# Side-chain requirements of a helical minibinder against a gammaproteobacterial regulatory protein

A surface that sets a tryptophan and a valine among lysines, a serine and glutamines poses a mixed chemical problem: a binder must cover the nonpolar groups without depriving their polar neighbours of partners. The target here, a regulatory protein from Gammaproteobacteria or possibly one domain of it, presented such a site.

Target sequence: MNPVEFAVNAVGGQTAAAKICGKSAVAVWKWVQNGRLPRTEYTGKTKYSKLLAEHSNGRFTEKWLLQAANPDKELV

Starting sequence of the 77-residue minibinder: SRAQLMELFRLIMDLIREKMAEAKDEEARQIVRDFMRDVANVLREAARQGWSDKRTINRLLDPADYFEDRWEAHLNQ

The two are predicted to dock like this:
């Protein structure tokens, strides 16, 4: 289970994550399939990782998700 | 996989229905219609060329990204 999938499941699934982030379920689906967040998370333009962490009941932190889902990182 | 393609297609169709219902002006409706056309074109080409499910999935993401950008820009007017 990749880190984006873990985070999305922790907040209640793709529809819930989409509502939390103010994005479409298609966008969230793409993040889950790629195991990566968009680069805008790393430039600071968007705060999806923060929003997801706030709704996760403490299952992960913003910092953990950003590090785990970095688009410049090879997934194993 | 075929299951992943069908799930993506379902999500795209749900998105189209949602945004057509939310559209408040003709520009918003045209953005949704352009997205519908772009999706149909990808699927038509996939059938014509015999694309794998993986390739079809990847090609569907381009019009979805374009739609998201246009929709966001429209809301920020």
């Amino acid at each position: 289970m990749n880190p984006v999938e873990f985070a999305v499941n922790a907040v209640g699934g793709q529809t819930a994550a989409a509502k939390i982030c103010g994005k479409s379920a298609v966008a969230v689906w793409k993040w889950v399939q790629n195991g990566r967040l968009p680069r805008t998370e790393y430039t600071g333009k968007t705060k999806y990782s923060k929003l997801l962490a706030e709704h996760s009941n403490g299952r992960f932190t913003e910092k953990w998700l950003l590090q785990a889902a970095n688009p410049d990182k090879e997934l194993v | 996989s075929r299951a992943q393609l069908m799930e993506l297609f379902r999500l795209i169709m749900d998105l189209i229905r949602e945004k057509m219902a939310e559209a408040k002006d003709e520009e918003a409706r045209q953005i949704v219609r352009d997205f519908m056309r772009d999706v149909a074109n990808v699927l038509r080409e996939a059938a014509r060329q015999g694309w794998s499910d993986k390739r079809t999935i990847n090609r569907l993401l381009d019009p979805a990204d374009y739609f998201e950008d246009r929709w966001e820009a429209h809301l920020n007017q």

All structures and effects reported here were computed rather than measured, and real binding may differ.

In the starting model, binder helix 1 laid Glu7, Leu8 and Leu11 against target Trp29, and Leu15 against target Ser24 and Val26. Helix 3 added Ile57 and Leu61 around the same tryptophan. Binder Gln4, Glu7, Asp65 and Glu68 supplied the polar contacts. Each mutant was made from, and compared with, the best design so far, termed the baseline.

## The Trp29 face and the Ser24 loop of the target

The binder was first modified through Q4M+L11R+L61F+E68I, and its predicted affinity fell sharply. No reliable binding mode emerged. The replacements removed the side chains that had hydrogen-bonded to target Gln33 and Ser24, while placing a charge and a bulkier ring where leucines had met Trp29. Any of these could have been responsible.

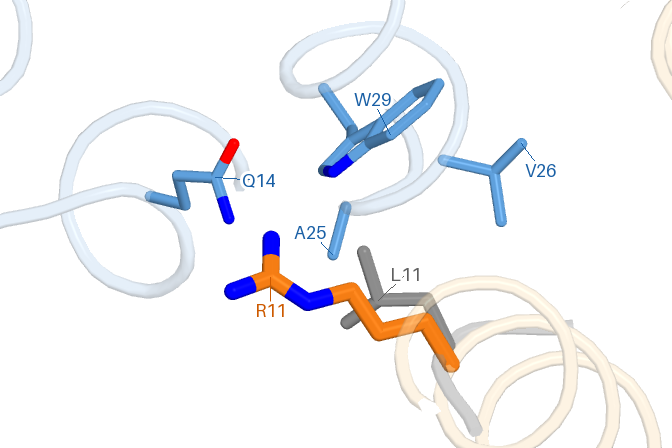
Binder L11R, overlaid on the baseline pose near target Gln14, Ala25, Val26 and Trp29, with the old side chain in gray, the new one in orange and target residues in blue. Only one of the repeated predictions is pictured each time, with dashes for its possible hydrogen bonds; the text follows the consensus of the predictions, so the two can differ.

Introducing E68K alone greatly decreased the predicted affinity. Binder Glu68 had hydrogen-bonded to Ser24 in a target loop, whereas the mutant could not be placed with confidence. Since that serine follows target Lys23, the reversed charge may have been repelled.

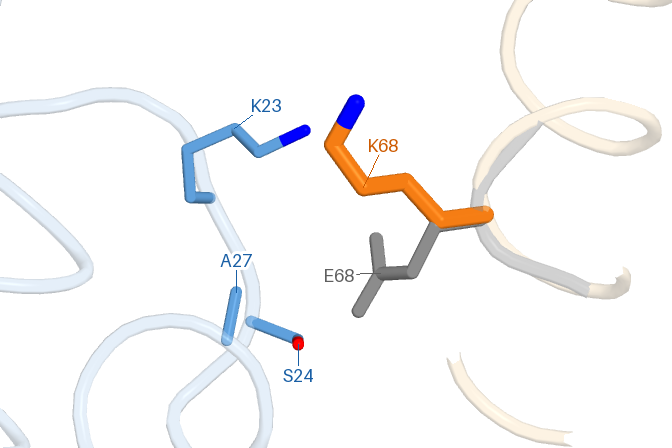
Binder E68K, overlaid on the baseline pose near target Lys23, Ser24 and Ala27.

For Q4E+L11K+I57F+E68W, the computed verdict was a large loss. Binder Leu11 and Ile57, both aliphatic neighbours of target Trp29, became charged and aromatic respectively, and the carboxylate facing target Ser24 disappeared. The resulting complex was too uncertain to interpret.

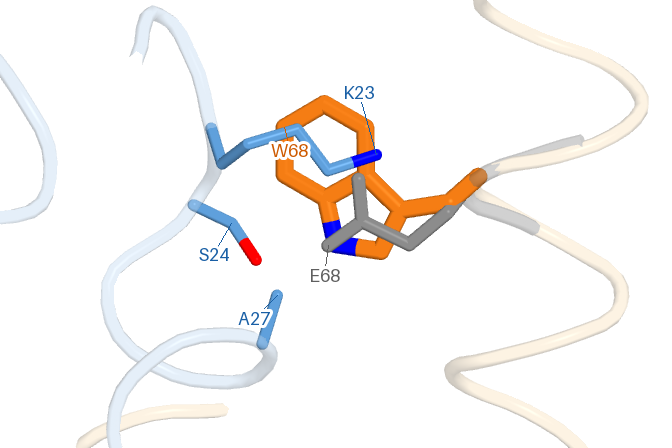
Binder E68W, overlaid on the baseline pose near target Lys23, Ser24 and Ala27.

## The periphery of binder helices 2 and 3

The Q49R mutant was expected to bind on par with the baseline. Neither glutamine nor arginine at this helix 2 position engaged the target consistently, which probably explains why the added charge was tolerated. The replacement was not retained.

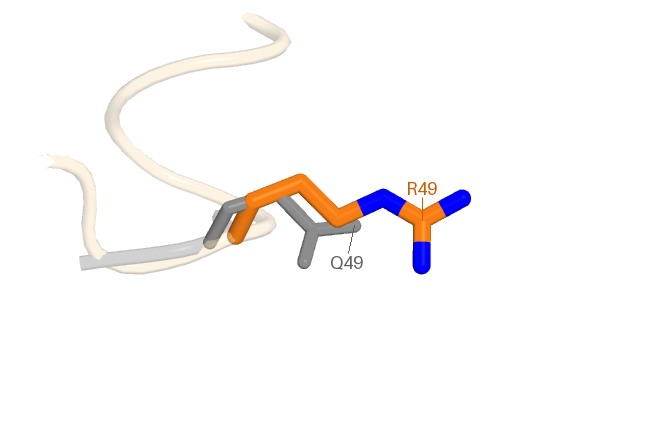
Binder Q49R, with no target residue close enough to be drawn.

When the binder was modified through E72Q, its predicted affinity held about steady. This helix 3 position formed no lasting contact as either acid or amide, so its charge appeared dispensable. The starting design remained the baseline.

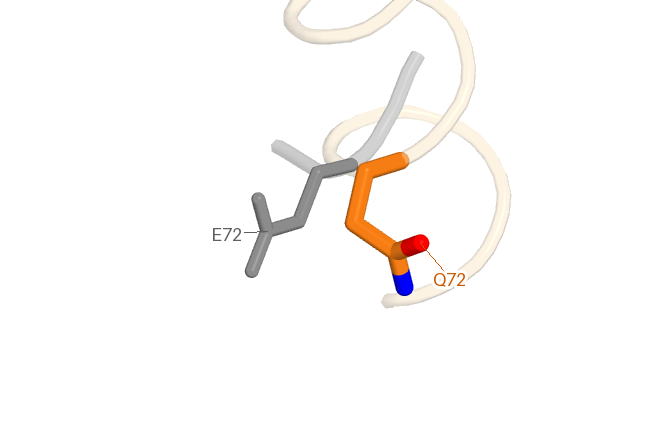
Binder E72Q, with no target residue within drawing range.

## Binder helix 3 opposite the target's Ser24, Val26 and Lys30

Introducing A64N markedly decreased the modelled affinity. Binder Ala64 had only grazed target Val26, and asparagine packed against it more fully. On helix 1, however, Glu7 lost its hydrogen bond to target Trp29 and Leu15 lost contact with Val26. The larger side chain may have wedged the partners out of alignment.

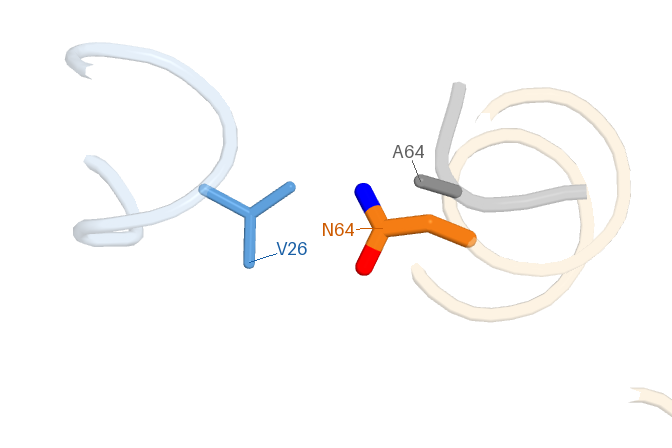
Binder A64N beside target Val26.

The computed verdict on D65T was a loss. Binder Asp65 had formed a salt bridge with target Lys30, which threonine scarcely reached. A neutral hydroxyl presumably could not stand in for that charge pairing.

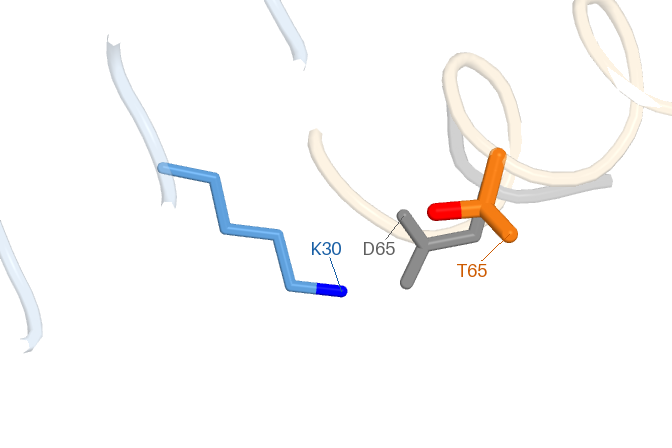
Binder D65T beside target Lys30.

The I12Y+L15F+D65E+E68L mutant was expected to bind far more weakly than the baseline, and it had no well-defined position on the target. Aromatic rings replaced aliphatic groups near target Val26, the acid facing Lys30 grew longer, and the acid facing Ser24 became nonpolar. Their separate effects could not be resolved.

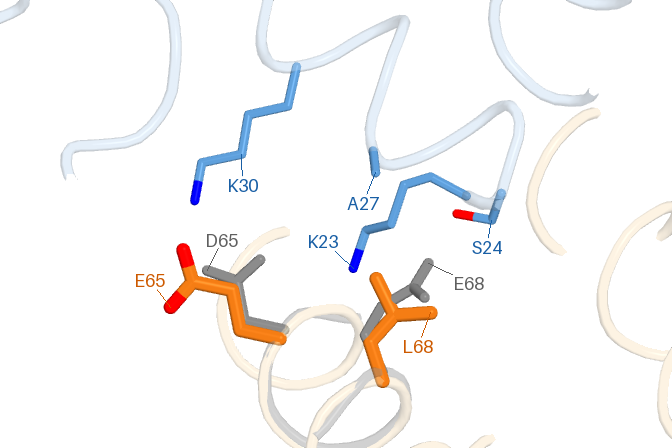
Binder E68L+D65E, overlaid on the baseline pose near target Lys23, Ser24, Ala27 and Lys30.

With the binder modified through E68P, predicted affinity fell steeply, and no dependable complex was obtained. Proline cannot reproduce the glutamate's hydrogen bond to target Ser24, and it may also have distorted helix 3.

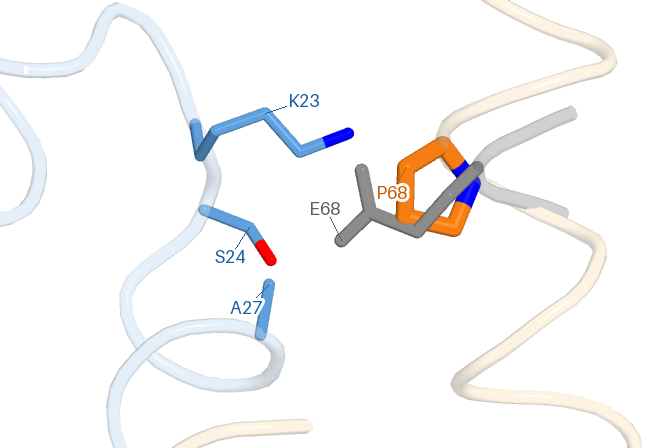
Binder E68P, overlaid on the baseline pose near target Lys23, Ser24 and Ala27.

## The surroundings of target Trp29 and Val26

Introducing E7F decreased the predicted affinity. Binder Glu7 had both lain against target Trp29 and hydrogen-bonded to it; phenylalanine kept only the packing. Although binder Leu11 gained contact with target Ala25, this apparently did not compensate for losing an acceptor suited to the indole NH.

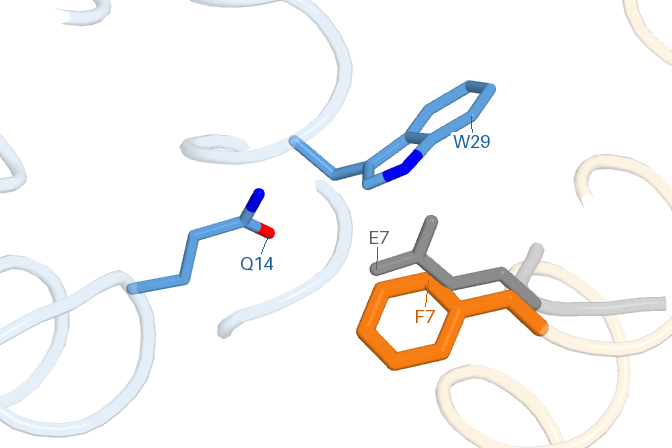
Binder E7F near target Gln14 and Trp29.

For E7D+L11V+I12V+L15M, the computed verdict was a heavy loss. Each replacement was chemically conservative, yet the binder's placement became uncertain. Shorter side chains at positions 7, 11 and 12 may have fallen short of target Trp29 and Val26, though methionine could also have disturbed the packing that Leu15 had provided.

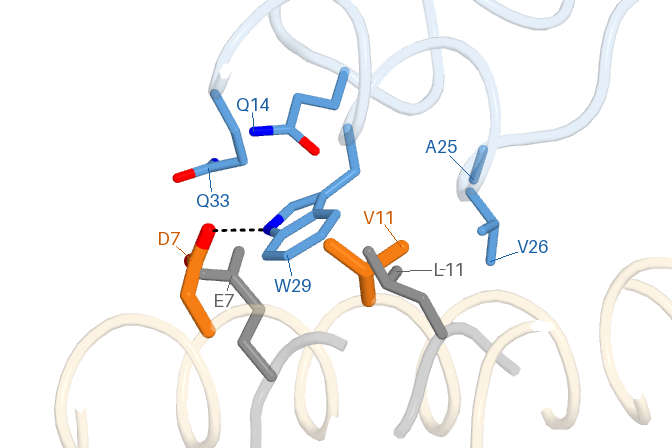
Binder L11V+E7D near target Gln14, Ala25, Val26, Trp29 and Gln33.

The A64L mutant was predicted to bind much more weakly than the baseline. Where alanine had lightly brushed target Val26, leucine yielded no convincing arrangement. Because polar asparagine and nonpolar leucine both fared badly, the likely constraint was size.

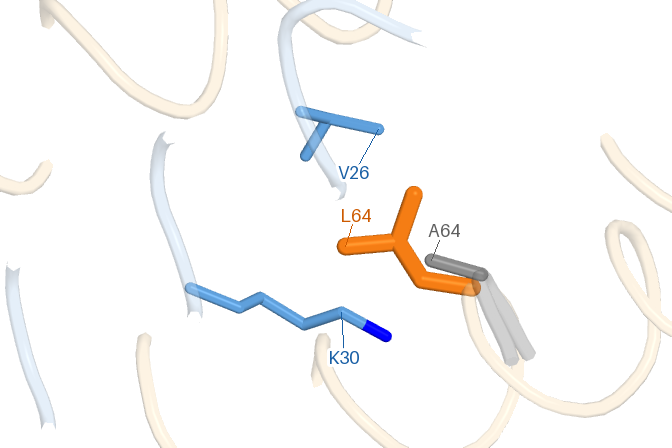
Binder A64L near target Val26 and Lys30.

Modification through E7L+L8M+L61Q+A64F lowered the predicted affinity sharply and left the binding mode unresolved. Target Trp29 was deprived of its hydrogen-bond partner, and neighbouring binder leucines gave way to flexible methionine and polar glutamine. Phenylalanine at position 64 was consistent with the proposed crowding, but could not be singled out.

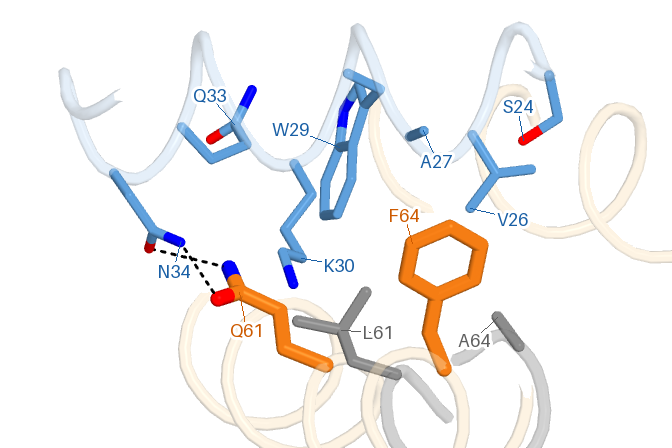
Binder L61Q+A64F near target residues including Val26, Trp29 and Lys30.

Introducing Q4N+F9I+W71Y+E72Q increased the predicted affinity, and this mutant became the baseline. Binder Gln4 had hydrogen-bonded to target Gln33, whereas the shorter Asn4 rested against Trp29. Positions 9, 71 and 72 had no persistent target contact before or after. In the new baseline, binder Glu68 kept its hydrogen bond to target Ser24 and also bonded to that residue's backbone and formed a salt bridge with Lys23. A subtle change in seating may therefore have contributed. E72Q alone had been neutral, and no individual replacement could be credited.

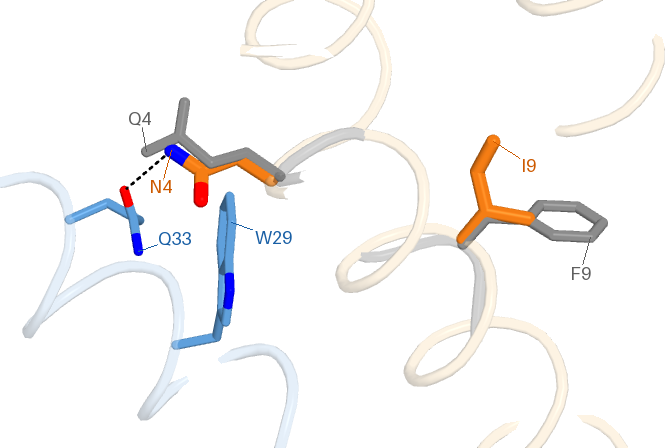
Binder Q4N+F9I, shown with target Trp29 and Gln33.

## The target's Lys23–Ser24 loop and adjoining helix

The computed verdict on L8F+L11I+L61Q+E68H was a large loss against the new baseline, with no trustworthy docked structure. The leucines around target Trp29 changed in shape or polarity, and histidine lacked the negative charge with which binder Glu68 had paired with target Lys23.

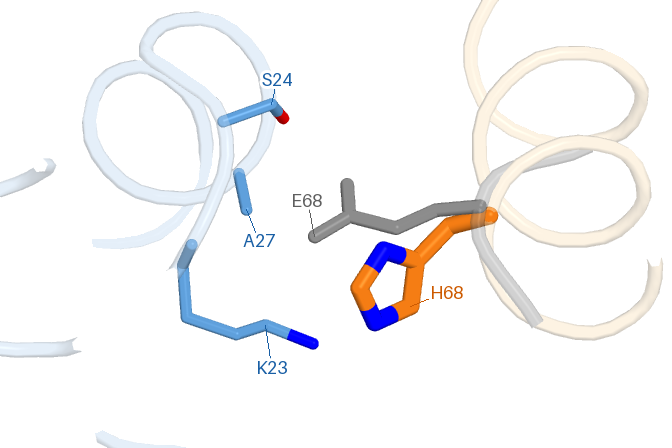
Binder E68H, overlaid on the baseline pose near target Lys23, Ser24 and Ala27.

The E68D mutant was expected to bind more weakly than the baseline. Aspartate preserved a hydrogen bond to target Ser24 but lost both the backbone bond and the salt bridge with Lys23. Since the charge was unchanged, the reach of glutamate's extra methylene appeared to matter.

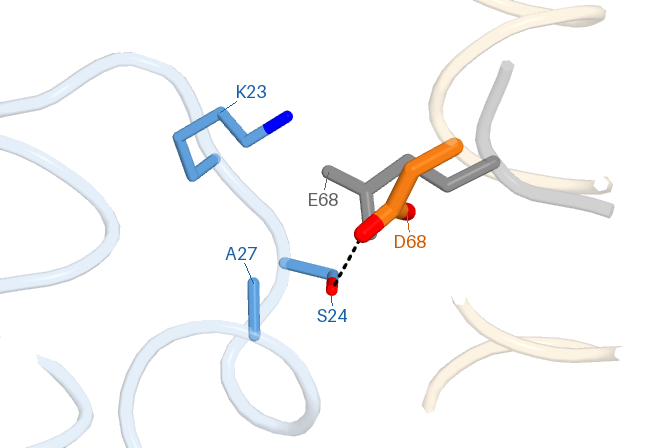
Binder E68D near target Lys23, Ser24 and Ala27.

When the binder was modified through N4I+E7W+L11V+I57V, its predicted affinity dropped greatly. All the original residues had touched target Trp29, and the mutant's orientation could not be established. The smaller valines may have left gaps, while tryptophan at position 7 added bulk and removed a hydrogen-bond acceptor.

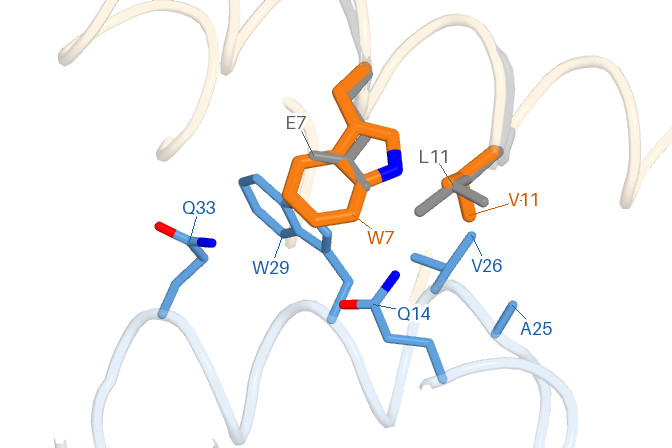
Binder E7W+L11V, overlaid on the baseline pose near target Gln14, Ala25, Val26, Trp29 and Gln33.

Introducing E7L+L8Y+L11V+E68L severely decreased the modelled affinity, and no credible interface remained. Leucines replaced the glutamates that had bonded to target Trp29 and the Lys23–Ser24 loop, while positions 8 and 11 changed size beside the indole. Both polar and steric effects were plausible.

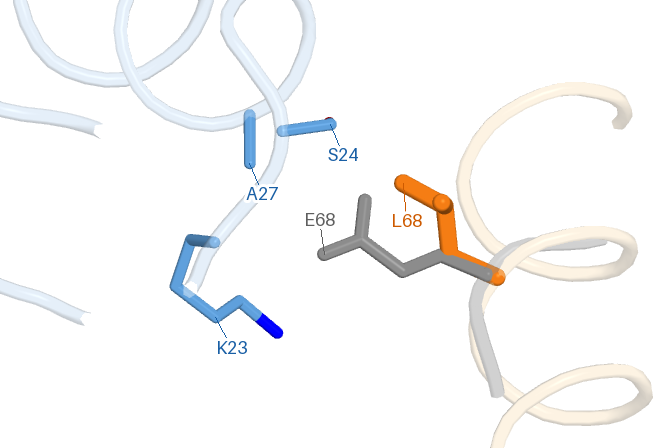
Binder E68L, overlaid on the baseline pose near target Lys23, Ser24 and Ala27.

## Position 63 of binder helix 3

The P63R mutant was predicted to bind more strongly than the baseline and was carried forward. Neither residue maintained contact with the target, so the contacts did not explain the gain. Proline lacks a backbone NH, and its removal may have steadied the helix bearing binder Leu61, Asp65 and Glu68, although an effect of arginine itself was not excluded.

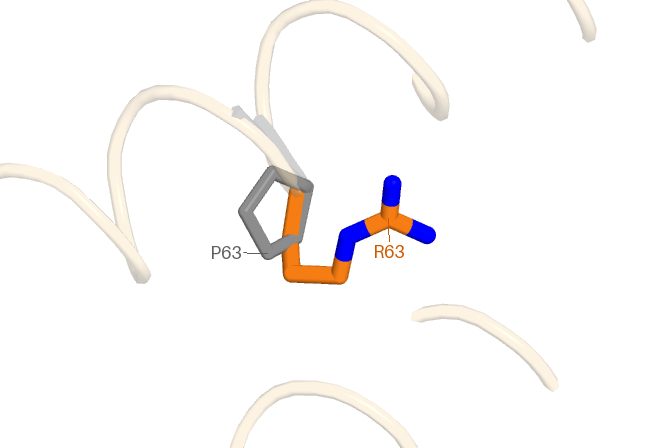
Binder P63R, with no target residue near enough to be shown.

## The interface as a whole

The best design carried Q4N+F9I+P63R+W71Y+E72Q. It was predicted to bind far better than the starting design, and its interface was modelled with confidence.

Final sequence: SRANLMELIRLIMDLIREKMAEAKDEEARQIVRDFMRDVANVLREAARQGWSDKRTINRLLDRADYFEDRYQAHLNQ

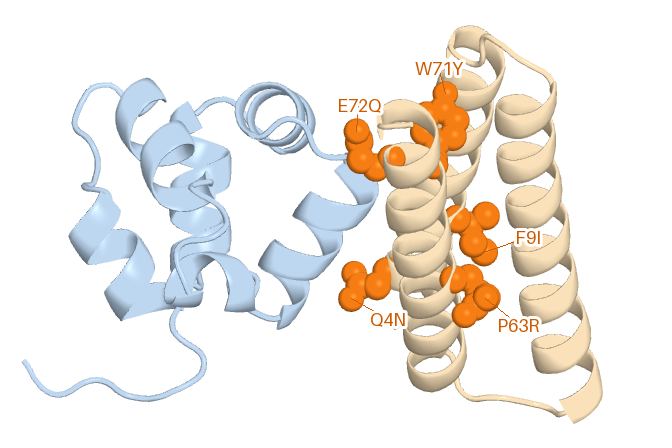
The whole final complex, with the target in pale blue, the binder in pale orange and the side chains that differ from the start as orange spheres.

The predictions favored a binder that surrounded target Trp29 with aliphatic side chains, namely Leu8, Leu11, Ile57 and Leu61, with Asn4 alongside and Leu15 covering target Ser24 and Val26. These positions were altered only in combination, so their individual tolerances remained uncertain.

Single replacements gave firmer support to the binder's acids: Glu7 as a hydrogen-bond acceptor for target Trp29, Asp65 as the counter-charge to Lys30, and Glu68 as a carboxylate long enough to reach both Lys23 and Ser24. Binder position 64, facing target Val26, was best left as a small alanine.

The changes to avoid, on this computed evidence, were removing those acids, shortening Glu68, enlarging Ala64 and replacing several contact residues at once. The predicted gains came from mutants that preserved the acids and the aliphatic cluster while changing mostly positions outside the contact surface.